# Reshaping a Four-Helix Minibinder on a DUF4412 Domain

The surface covered by this binder is mostly greasy. Methionine, phenylalanine and leucine side chains from the target's helices and strands form a broad nonpolar patch, with polar and charged residues around its edge. The target is a DUF4412 domain-containing protein from Gammaproteobacteria, and the sequence shown may be one domain of it. The binder is a 93-residue minibinder built from four helices.

Every structure and every binding effect described here was computed, not measured, so whether any of these designs really binds is unknown.

Target sequence: MLSSGVLAGSASVQGPQGEVAQFEYSGSMLRINAAQNDGYALLRDGHFYTVGYNNGQPMVFDAGAMLKGFGDMAPQAIHGDLGAEIASLKDTGENEVVAGIQGDVYEVQFIDDSGAQRSESLVLSTDKRAQELRDALFQMMNFAESMTPGQEKAKAQSQDIRARLSSLNAGILRYGSEVTVTEISGEPVAAQRFELPAQPLDLQGLGKLFGQ

Starting binder sequence: SSRLLEFLERFAEFLEENKDETDPHELMRAMFEFFLEEAEKIENEEAREMMIRQIRRHSRFVDASEDGRDFRIFMFLILFLFAELVILFITYG

In silico complex, binder last:
């Protein structure tokens, strides 16, 4: 690995009811592993693939292409932008250890479209592993935004979040009581984990129906 | 597998039925209802029950949280749930 900082690693992230998503990342590739089987999602080359195994036989599906139609409906469902603006992001001066990493506790305040304010706690860290996870998750955010041709306020908010975290050299270890990192590693992931085990299914006829 | 193709066909029908929906909350609710209906079709009992719980939890989270009104959060949830359903229909169908 070069001394210039290779974006590589893995993390487990737990949601509010204990559900765990396991991420593996390398450069611009992000793999999201299923908890109960060998299946996974793979973000690479601008595609969001899903990979499943039936009796050991791999099947690859371009799930992102199918969801494009839903994204087209979203601009019609909302005439203005949906989203909450970040009103402030303040260091509280408190610390918290998350997944064995010492982080700094911040308070973020949001203002929604009605002017209502809401606060949440964040735990941020300058640890390289946290920053690499941040960058991997930004790839997922970028993909989601690419499927929504409108939503300029939400995209501007996303850029604001990215700029704030980048200026702090920080990744997020915990968001309120909703999402927390439970495991994190900077160890490189084998390149084979990001390879497609079969050609994506050819759904050309269905693709026309879905607006692909 | 034929179960994946059936799911994808029903998803296409859902999109067509809702293409003119102008209320984002109604669209989100309809999408979660669709996912629940599809999760009921998962043959493996343990996977079916787990998937239904995940969909219901995310639906309630969206209803209760101002973060759920962020279209990006909705899209993340849809990507996750759609991908999980695809994997389960491949695996068990």
């Amino acid at each position: 690995m070069l001394s210039s900082g290779v974006l590589a690693g893995s993390a487990s992230v737990q949601g509010p009811q204990g559900e765990v998503a396991q991420f593996e990342y390398s450069g611009s590739m992000l793999r999201i592993n299923a908890a109960q089987n060998d299946g996974y999602a793979l973000l690479r080359d601008g595609h969001f693939y899903t990979v499943g195994y039936n009796n050991g036989q791999p099947m690859v599906f371009d799930a992102g292409a199918m969801l494009k139609g839903f994204g087209d409906m979203a601009p019609q469902a909302i005439h203005g932008d949906l989203g909450a603006e970040i009103a402030s992001l303040k260091d509280t001066g408190e610390n918290e250890v998350v997944a064995g990493i010492q982080g700094d506790v911040y308070e973020v305040q949001f203002i929604d479209d009605s002017g209502a304010q809401r606060s949440e706690s964040l735990v941020l860290s300058t640890d390289k592993r946290a920053q690499e996870l941040r960058d991997a998750l930004f790839q997922m955010m970028n993909f989601a935004e690419s499927m929504t041709p409108g939503q300029e306020k939400a995209k501007a908010q996303s850029q604001d979040i990215r700029a704030r975290l980048s200026s702090l050299n920080a990744g997020i270890l915990r968001y309120g009581s909703e999402v927390t990192v439970t495991e994190i590693s900077g160890e490189p992931v084998a390149a084979q984990r990001f390879e497609l085990p079969a050609q994506p299914l050819d759904l050309q006829g269905l693709g026309k129906l879905f607006g692909q | 597998s034929s179960r994946l193709l059936e799911f994808l066909e029903r998803f296409a029908e859902f999109l067509e039925e809702n293409k003119d929906e102008t209320d984002p909350h109604e669209l989100m609710r309809a999408m979660f209802e669709f996912f629940l209906e599809e999760a009921e079709k998962i043959e493996n009992e343990e996977a079916r029950e787990m998937m239904i719980r995940q969909i219901r939890r995310h639906s309630r989270f969206v209803d209760a949280s101002e973060d759920g009104r962020d279209f990006r959060i909705f899209m993340f949830l849809i990507l996750f749930l759609f991908a999980e359903l695809v994997i389960l229909f491949i695996t068990y169908g």

In the starting model, binder helices 1, 2 and 4 supplied most of the nonpolar contact. Binder L15, L27, M31 and F74 met target F70, while binder L79 and F82 met target L67. Near the loop before helix 4, binder E66 and D67 formed salt bridges with target R118. Each mutant below was compared with the parent sequence, meaning the best design up to that point.

## 1. L27I and F71M

The first mutant changed L27 in binder helix 2 to isoleucine and F71 in helix 4 to methionine. The pair was predicted to be neutral, so the parent sequence stayed as it was. L27 had rested against target F70 and M73, whereas I27 touched A77 instead. F71 had covered target A74, L82, T148 and Q151; M71 kept L82 and Q151 and added I78. Both substitutions preserved nonpolar character, which may be why the changed contacts balanced out.

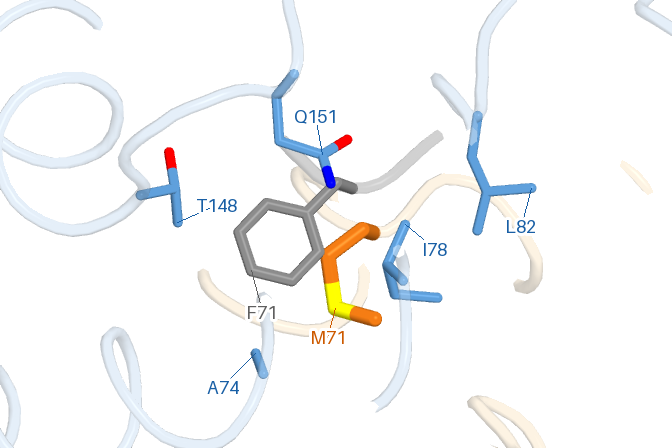
Close-up of binder substitution F71M, with the old side chain in gray, the new one in orange, and target residues A74, I78, L82, T148 and Q151 in blue. In every panel, a dashed line is a polar contact in that particular model; the text counts only contacts that most of the models share.

## 2. D23I, R57M and F71N

This mutant combined D23I in the loop before helix 2, R57M in helix 3 and F71N in helix 4. It was predicted to bind far worse and was dropped. In the parent sequence, D23 only grazed target A77, R57 lay on Q17, and F71 covered A74, L82, T148 and Q151. The mutant's placement on the target was too uncertain for its new contacts to be read. Asparagine is polar and smaller than phenylalanine, so lost nonpolar cover at 71 may have contributed, but the three substitutions were not separated.

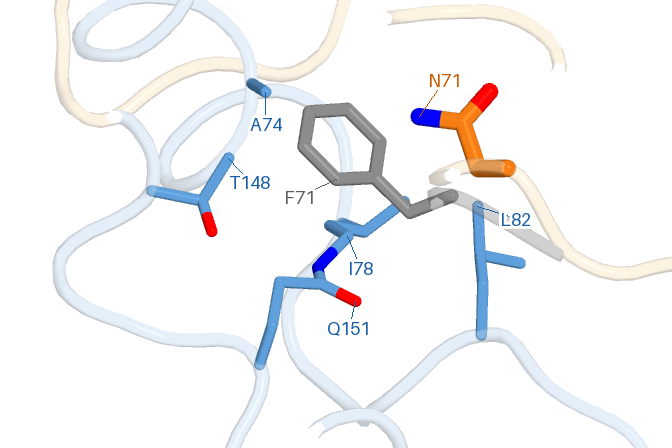
Close-up of binder substitution F71N, the mutant laid onto the earlier design's pose, with target residues A74, I78, L82, T148 and Q151.

## 3. E21L, L27M and R57L

Here E21 in the loop before helix 2 became leucine, L27 in helix 2 became methionine, and R57 in helix 3 became leucine. Predicted affinity was essentially unchanged, and the parent sequence was kept. L21 had only slight contact with target A77, much as E21 had with Q76 and A77. M27 held on to F70 but exchanged M73 for A77, and L57 still covered Q17. The close match in contacts, with a nonpolar side chain retained at 27, plausibly accounts for the flat result.

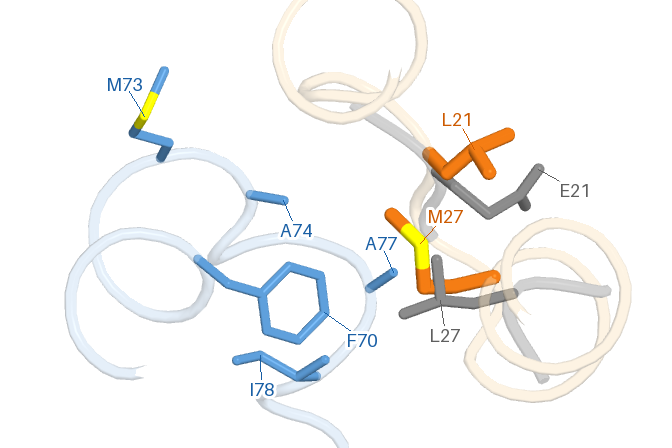
Close-up of binder substitutions L27M and E21L, with target residues F70, M73, A74, A77 and I78.

## 4. E66Y and R72F

The next mutant replaced E66, in the loop before helix 4, with tyrosine and R72, in helix 4, with phenylalanine. The modelled interface neither improved nor deteriorated overall, so neither substitution was adopted. E66 had paired with target R118 while sitting near the like-charged D112; Y66 made no lasting contact. R72 had lain against A154, and F72 moved onto M140, M141 and A144. That new nonpolar contact may have offset the lost salt bridge. Binder D67 still paired with R118.

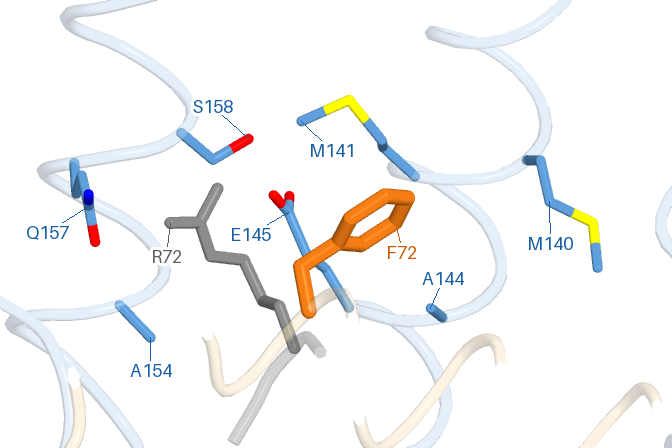
Close-up of binder substitution R72F, with target residues M140, M141, A144, E145, A154, Q157 and S158.

## 5. L4Y, R69A and V86T

This mutant carried L4Y in helix 1, R69A in the loop before helix 4, and V86T in helix 4. It was predicted to bind worse, and the parent sequence remained in place. Y4 gained firmer contact with target M59, and T86 kept the contact with F61 that V86 had made. R69, however, had formed a salt bridge with D112, while A69 merely skimmed L82 and G83. Binder E66 also lost its packing against R118. The missing charge pair at 69 is the clearest candidate for the loss, though the substitutions came together.

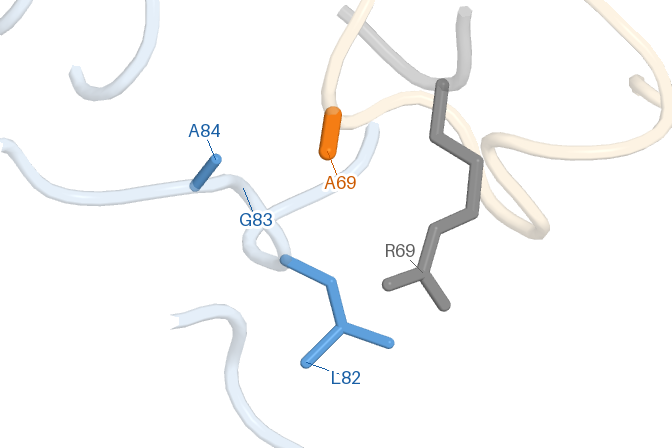
Close-up of binder substitution R69A, the old binder laid onto the new pose, with target residues L82, G83 and A84.

## 6. D23V, M50Q and F61H

D23 in the loop before helix 2 became valine, while M50 and F61 in helix 3 became glutamine and histidine. Predicted affinity decreased sharply, and all three substitutions were discarded. Previously, D23 had grazed target A77, M50 had rested on Q36, and F61 had lain against E178. The model could not place this mutant reliably, so no replacement contacts can be described. Nor do the old contacts, which were modest, explain so large a drop. D23 had also been replaced in the earlier mutant that could not be placed, but neither case isolates it.

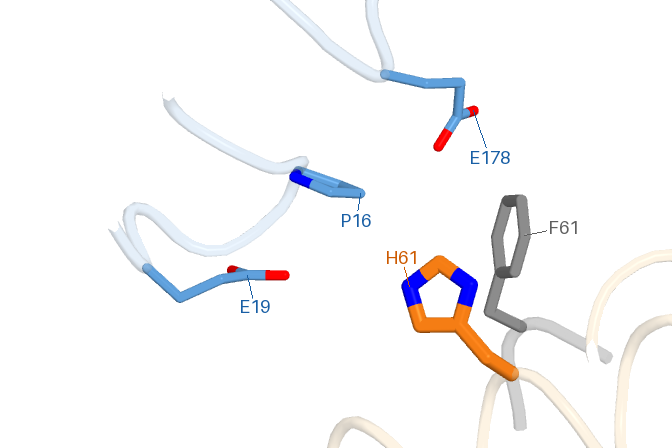
Close-up of binder substitution F61H, the mutant laid onto the earlier design's pose, with target residues P16, E19 and E178.

## 7. F71H and V86H

Two helix 4 residues, F71 and V86, were both changed to histidine. The pair was predicted to be deleterious, and the parent sequence was retained. H71 formed a hydrogen bond with target Q151 but gave up A74, L82 and T148. H86 bonded to T50 and touched A63, losing F61. Nearby, binder F82 also let go of F61. The new hydrogen bonds probably did not repay the nonpolar contact that was lost, although the two positions cannot be judged separately.

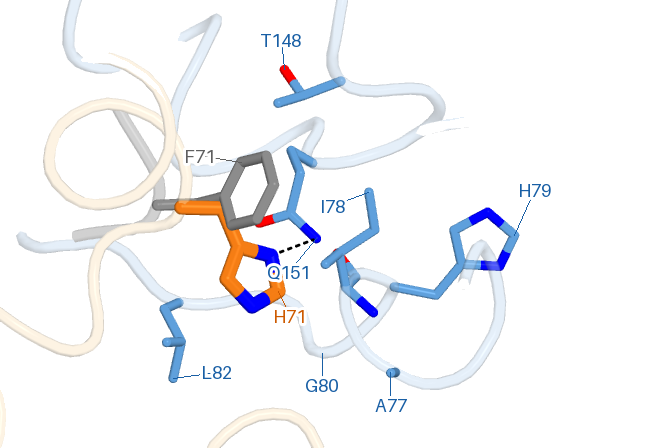
Close-up of binder substitution F71H, with target residues A77, I78, H79, G80, L82, T148 and Q151.

## 8. M31L and F76M

In this mutant, M31 in helix 2 became leucine and F76 in helix 4 became methionine. It was predicted to bind better, so both substitutions were carried forward into a new parent sequence. L31 kept its predecessor's contact with target F70. M76 met M140, M141 and A144 only lightly, where F76 had pressed firmly on the two methionines. Those direct contacts do not explain the gain. Elsewhere, binder R72 acquired a hydrogen bond to S158, which may have helped, while D70 met L82 and M75 met G71. E66 lost its packing on R118.

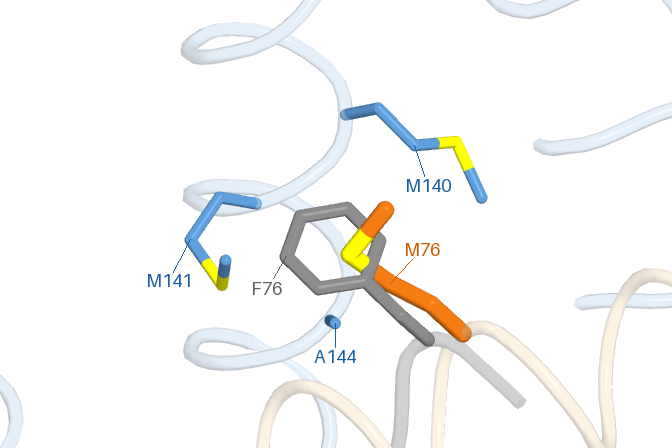
Close-up of binder substitution F76M, with target residues M140, M141 and A144.

## 9. L79M and V86F

The new parent sequence was then altered at two helix 4 positions, L79M and V86F. The modelled interface deteriorated, and both were rejected. M79 kept target F48, L67, F143 and M147 but lost M140. F86 still met F61 and added T50, so its own contacts gave no sign of a problem. Binder I78 lost L67 and D70 lost L82, while L4 gained M59. Reduced nonpolar contact around 78 and 79 may explain the result, but the effect cannot be assigned to one substitution.

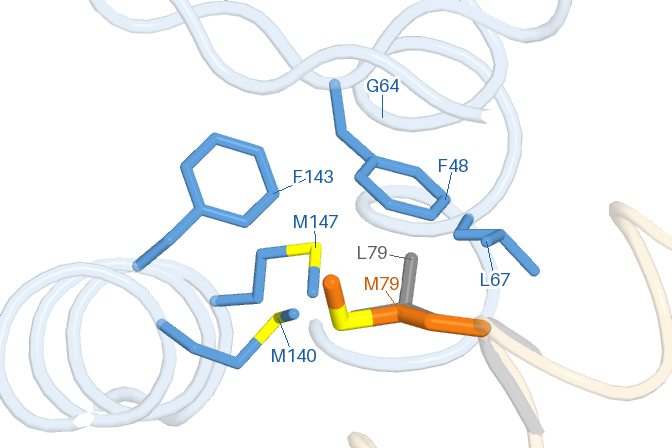
Close-up of binder substitution L79M, with target residues F48, G64, L67, M140, F143 and M147.

## 10. L4R and E66W

L4 in helix 1 was changed to arginine and E66, in the loop before helix 4, to tryptophan. Together they were predicted to bind worse, leaving the parent sequence unchanged. R4 formed a hydrogen bond with target N54, replacing L4's faint contact with M59 and L201. W66 only brushed L82, whereas E66 had paired with R118. Binder D67 lost its own salt bridge with R118, and F74 lost F70. Removing both acidic partners from R118 is a plausible cause; in the earlier E66Y mutant, D67 had kept its pairing.

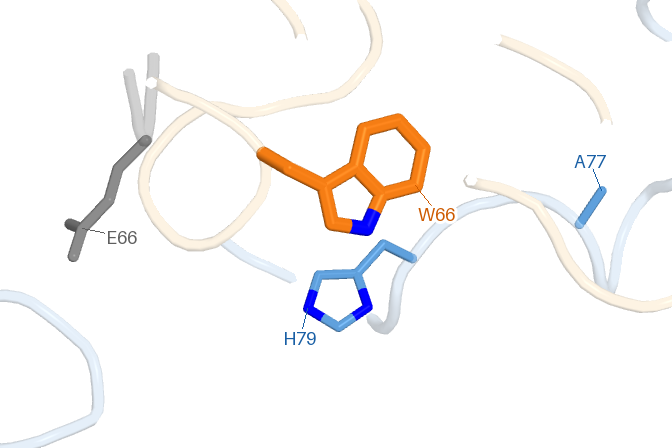
Close-up of binder substitution E66W, the old binder laid onto the new pose, with target residues A77 and H79.

## 11. E16P, R57T and A83Q

This mutant combined E16P in helix 1, R57T in helix 3 and A83Q in helix 4. It was predicted to be strongly deleterious and was not adopted. P16 touched target M73, where E16 had made no steady contact. T57 stayed on Q17, and Q83 kept F48 while adding A41. The damage showed elsewhere: binder L27 and L31 both lost F70, and F11 exchanged M66 for F70. Proline is a poor fit within a helix, so a disturbed helix 1 may lie behind the shift, but this remains unproven.

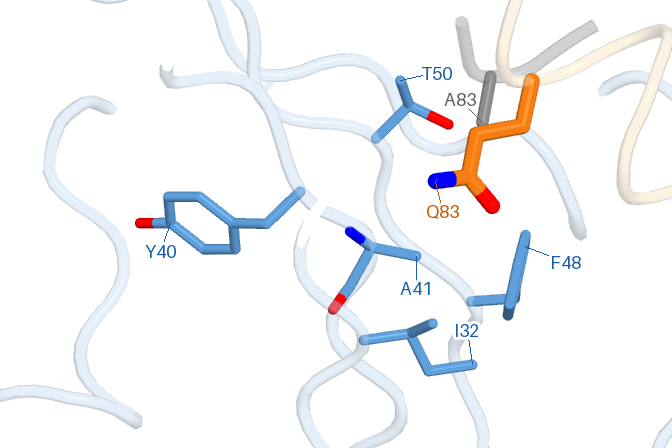
Close-up of binder substitution A83Q, with target residues I32, Y40, A41, F48 and T50.

## 12. E13S, L15F and A83G

E13 and L15 in helix 1 became serine and phenylalanine, and A83 in helix 4 became glycine. Predicted affinity decreased, so the parent sequence was kept. Position 13 had no steady contact before or after. F15 retained target G69, F70 and M73 and added F210, yet this extra contact brought no overall benefit. G83 lost F48 and only skimmed T50, while binder M75 lost F70 and G71. The loss of alanine's small nonpolar side chain at 83 may have contributed.

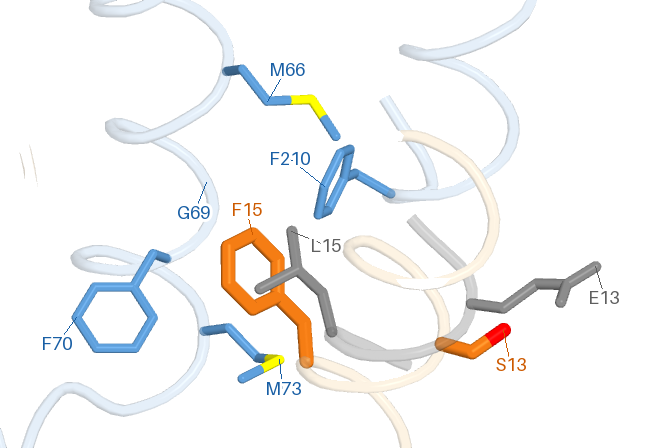
Close-up of binder substitutions L15F and E13S, with target residues M66, G69, F70, M73 and F210.

## 13. E46P and R57K

Two helix 3 substitutions followed, E46P and R57K. They were predicted to be neutral and were not carried forward. E46 had scarcely reached target Q36, and P46 made no steady contact. K57 still lay on Q17, just as R57 had. Lysine also preserves arginine's positive charge, consistent with the small effect. Binder D70 lost its contact with L82 without a visible penalty overall.

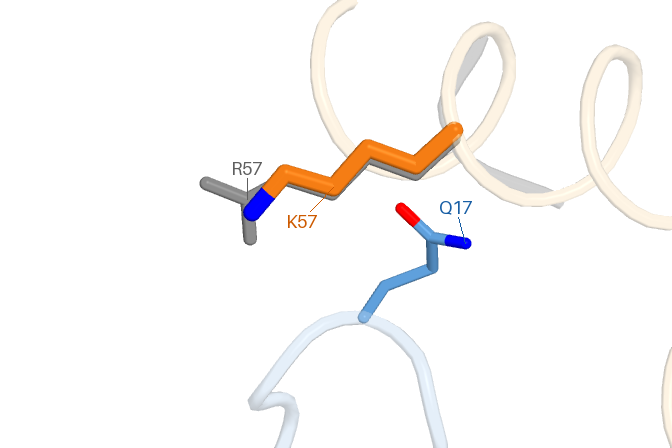
Close-up of binder substitution R57K, with target residue Q17.

## 14. M50S, R72K and F74Y

M50 in helix 3 became serine, while R72 and F74 in helix 4 became lysine and tyrosine. This mutant was predicted to bind about as well as the parent sequence, which therefore stood. S50 lost a slight contact with target Q36. K72 kept M141 and E145 within reach but lost R72's salt bridge with E145 and its hydrogen bonds to S158 and the backbone of A154. Y74 no longer held F70. In return, binder M28 and I78 reached F70, and R69 paired with D112; these gains may have offset the losses.

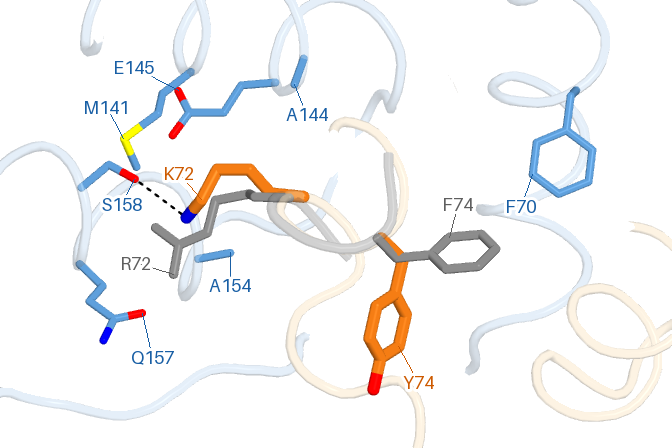
Close-up of binder substitutions R72K and F74Y, with target residues F70, M141, A144, E145, A154, Q157 and S158.

## 15. P24S, M28K and E84D

P24 and M28 in helix 2 became serine and lysine, and E84 in helix 4 became aspartate. Predicted affinity increased, and all three substitutions entered the parent sequence. P24 had rested on target A77. S24 instead made a backbone-to-backbone hydrogen bond with A77, another hydrogen bond to D81, and contact with I78. K28 gave up M28's contact with I78 for a salt bridge with D81. D84 lost only a slight contact with A34 and N37. Matching acidic D81 with polar and positive groups probably helped, though the individual contributions are unknown.

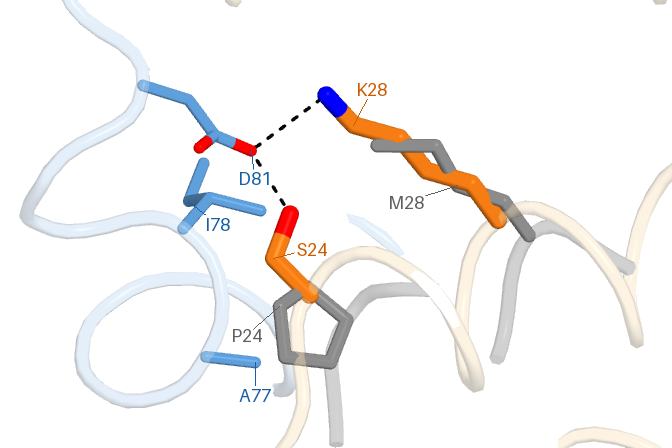
Close-up of binder substitutions P24S and M28K, with target residues A77, I78 and D81.

## 16. S65T, F71W and V86T

This mutant joined S65T, in the loop before helix 4, to F71W and V86T in helix 4. Its predicted affinity was practically unchanged, so the parent sequence was retained. T65, like S65, made no steady contact. W71 kept target I78 and gained Q151, but lost A74, T148 and a backbone hydrogen bond with D81. T86 held F61 and added a hydrogen bond to T50. Tryptophan's large aromatic surface may have helped to limit the cost at 71.

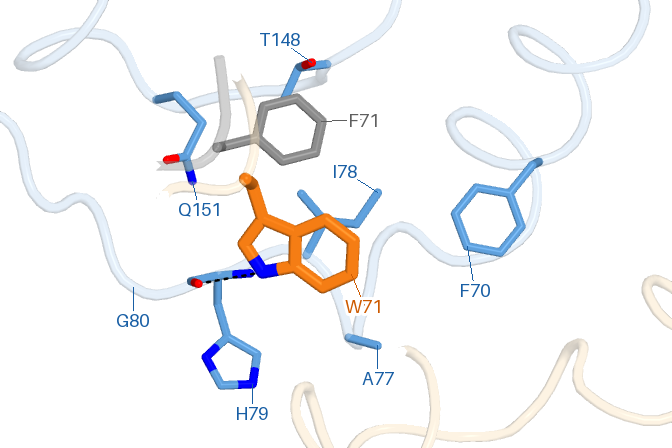
Close-up of binder substitution F71W, with target residues F70, A77, I78, H79, G80, T148 and Q151.

## 17. L4F and D70K

L4 in helix 1 was changed to phenylalanine and D70, in the loop before helix 4, to lysine. The combination was predicted to bind worse and was set aside. F4 had fuller contact than L4, meeting target M59, F61 and L201. K70, however, lost D70's contact with G83. Binder S24 and K28 lost their polar links to D81, and D67 lost its hydrogen bond to Y175. Reversing the charge at 70 may have disturbed this polar region, outweighing the added contact at 4.

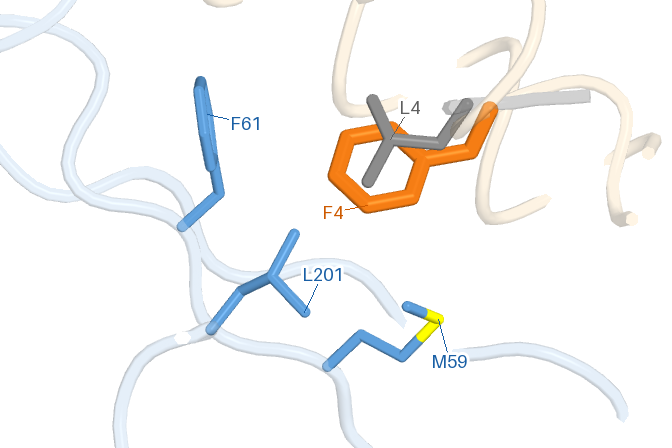
Close-up of binder substitution L4F, with target residues M59, F61 and L201.

## The resulting design

The best design carried five substitutions: P24S, M28K, M31L, F76M and E84D. It was predicted to bind far better than the starting sequence, and its modelled interface was confident.

Final binder sequence: SSRLLEFLERFAEFLEENKDETDSHELKRALFEFFLEEAEKIENEEAREMMIRQIRRHSRFVDASEDGRDFRIFMMLILFLFADLVILFITYG

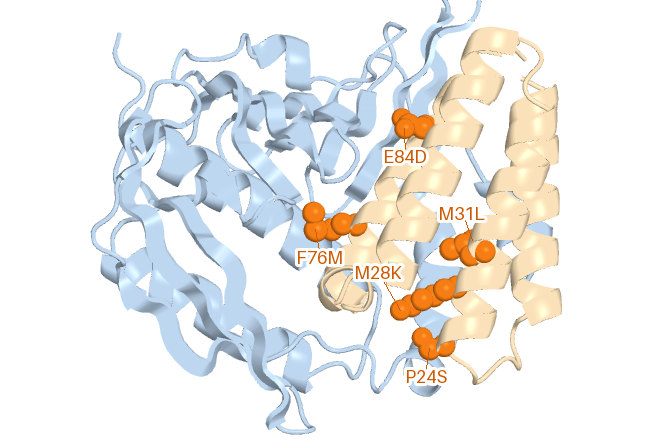
The whole final complex, with the target in pale blue, the binder in pale orange, and the side chains that differ from the start as orange spheres.

## What this target wants from a binder

The predictions favor a broad nonpolar core. Binder L8, F11, L15, L27, L31, F74, L79 and F82 covered target residues such as F61, M66, L67, F70 and M73, while I87 and I90 extended the contact to the strands. Several of these positions were never varied, so their importance is inferred from contacts alone. At 27, isoleucine and methionine appeared in neutral mutants, which suggests some freedom of shape. At 71, a large nonpolar side chain is the safer choice: methionine and tryptophan appeared in neutral mutants, asparagine and histidine in poorer ones.

Around the edge, charge should complement the target. Serine at 24 and lysine at 28 suit acidic D81, and acidic D67 suits R118. Position 66 is less certain, since tyrosine appeared in a neutral mutant and tryptophan in a worse one. R72 made several polar contacts, yet phenylalanine and lysine were both tolerated there in combination.

Some changes deserve caution. Alanine at 83 is the cautious choice, because glutamine and glycine both appeared in worse mutants. Tyrosine, arginine and phenylalanine at 4 all added contact without an overall gain. Replacing D23 with isoleucine or valine coincided with the loss of a reliable pose, and lysine at 70 with weaker predicted binding. Since all these substitutions were tested in combination, they are warnings rather than verdicts. The broader lesson is that extra contact at one position is predicted to help only if the surrounding nonpolar core and charge pairs survive.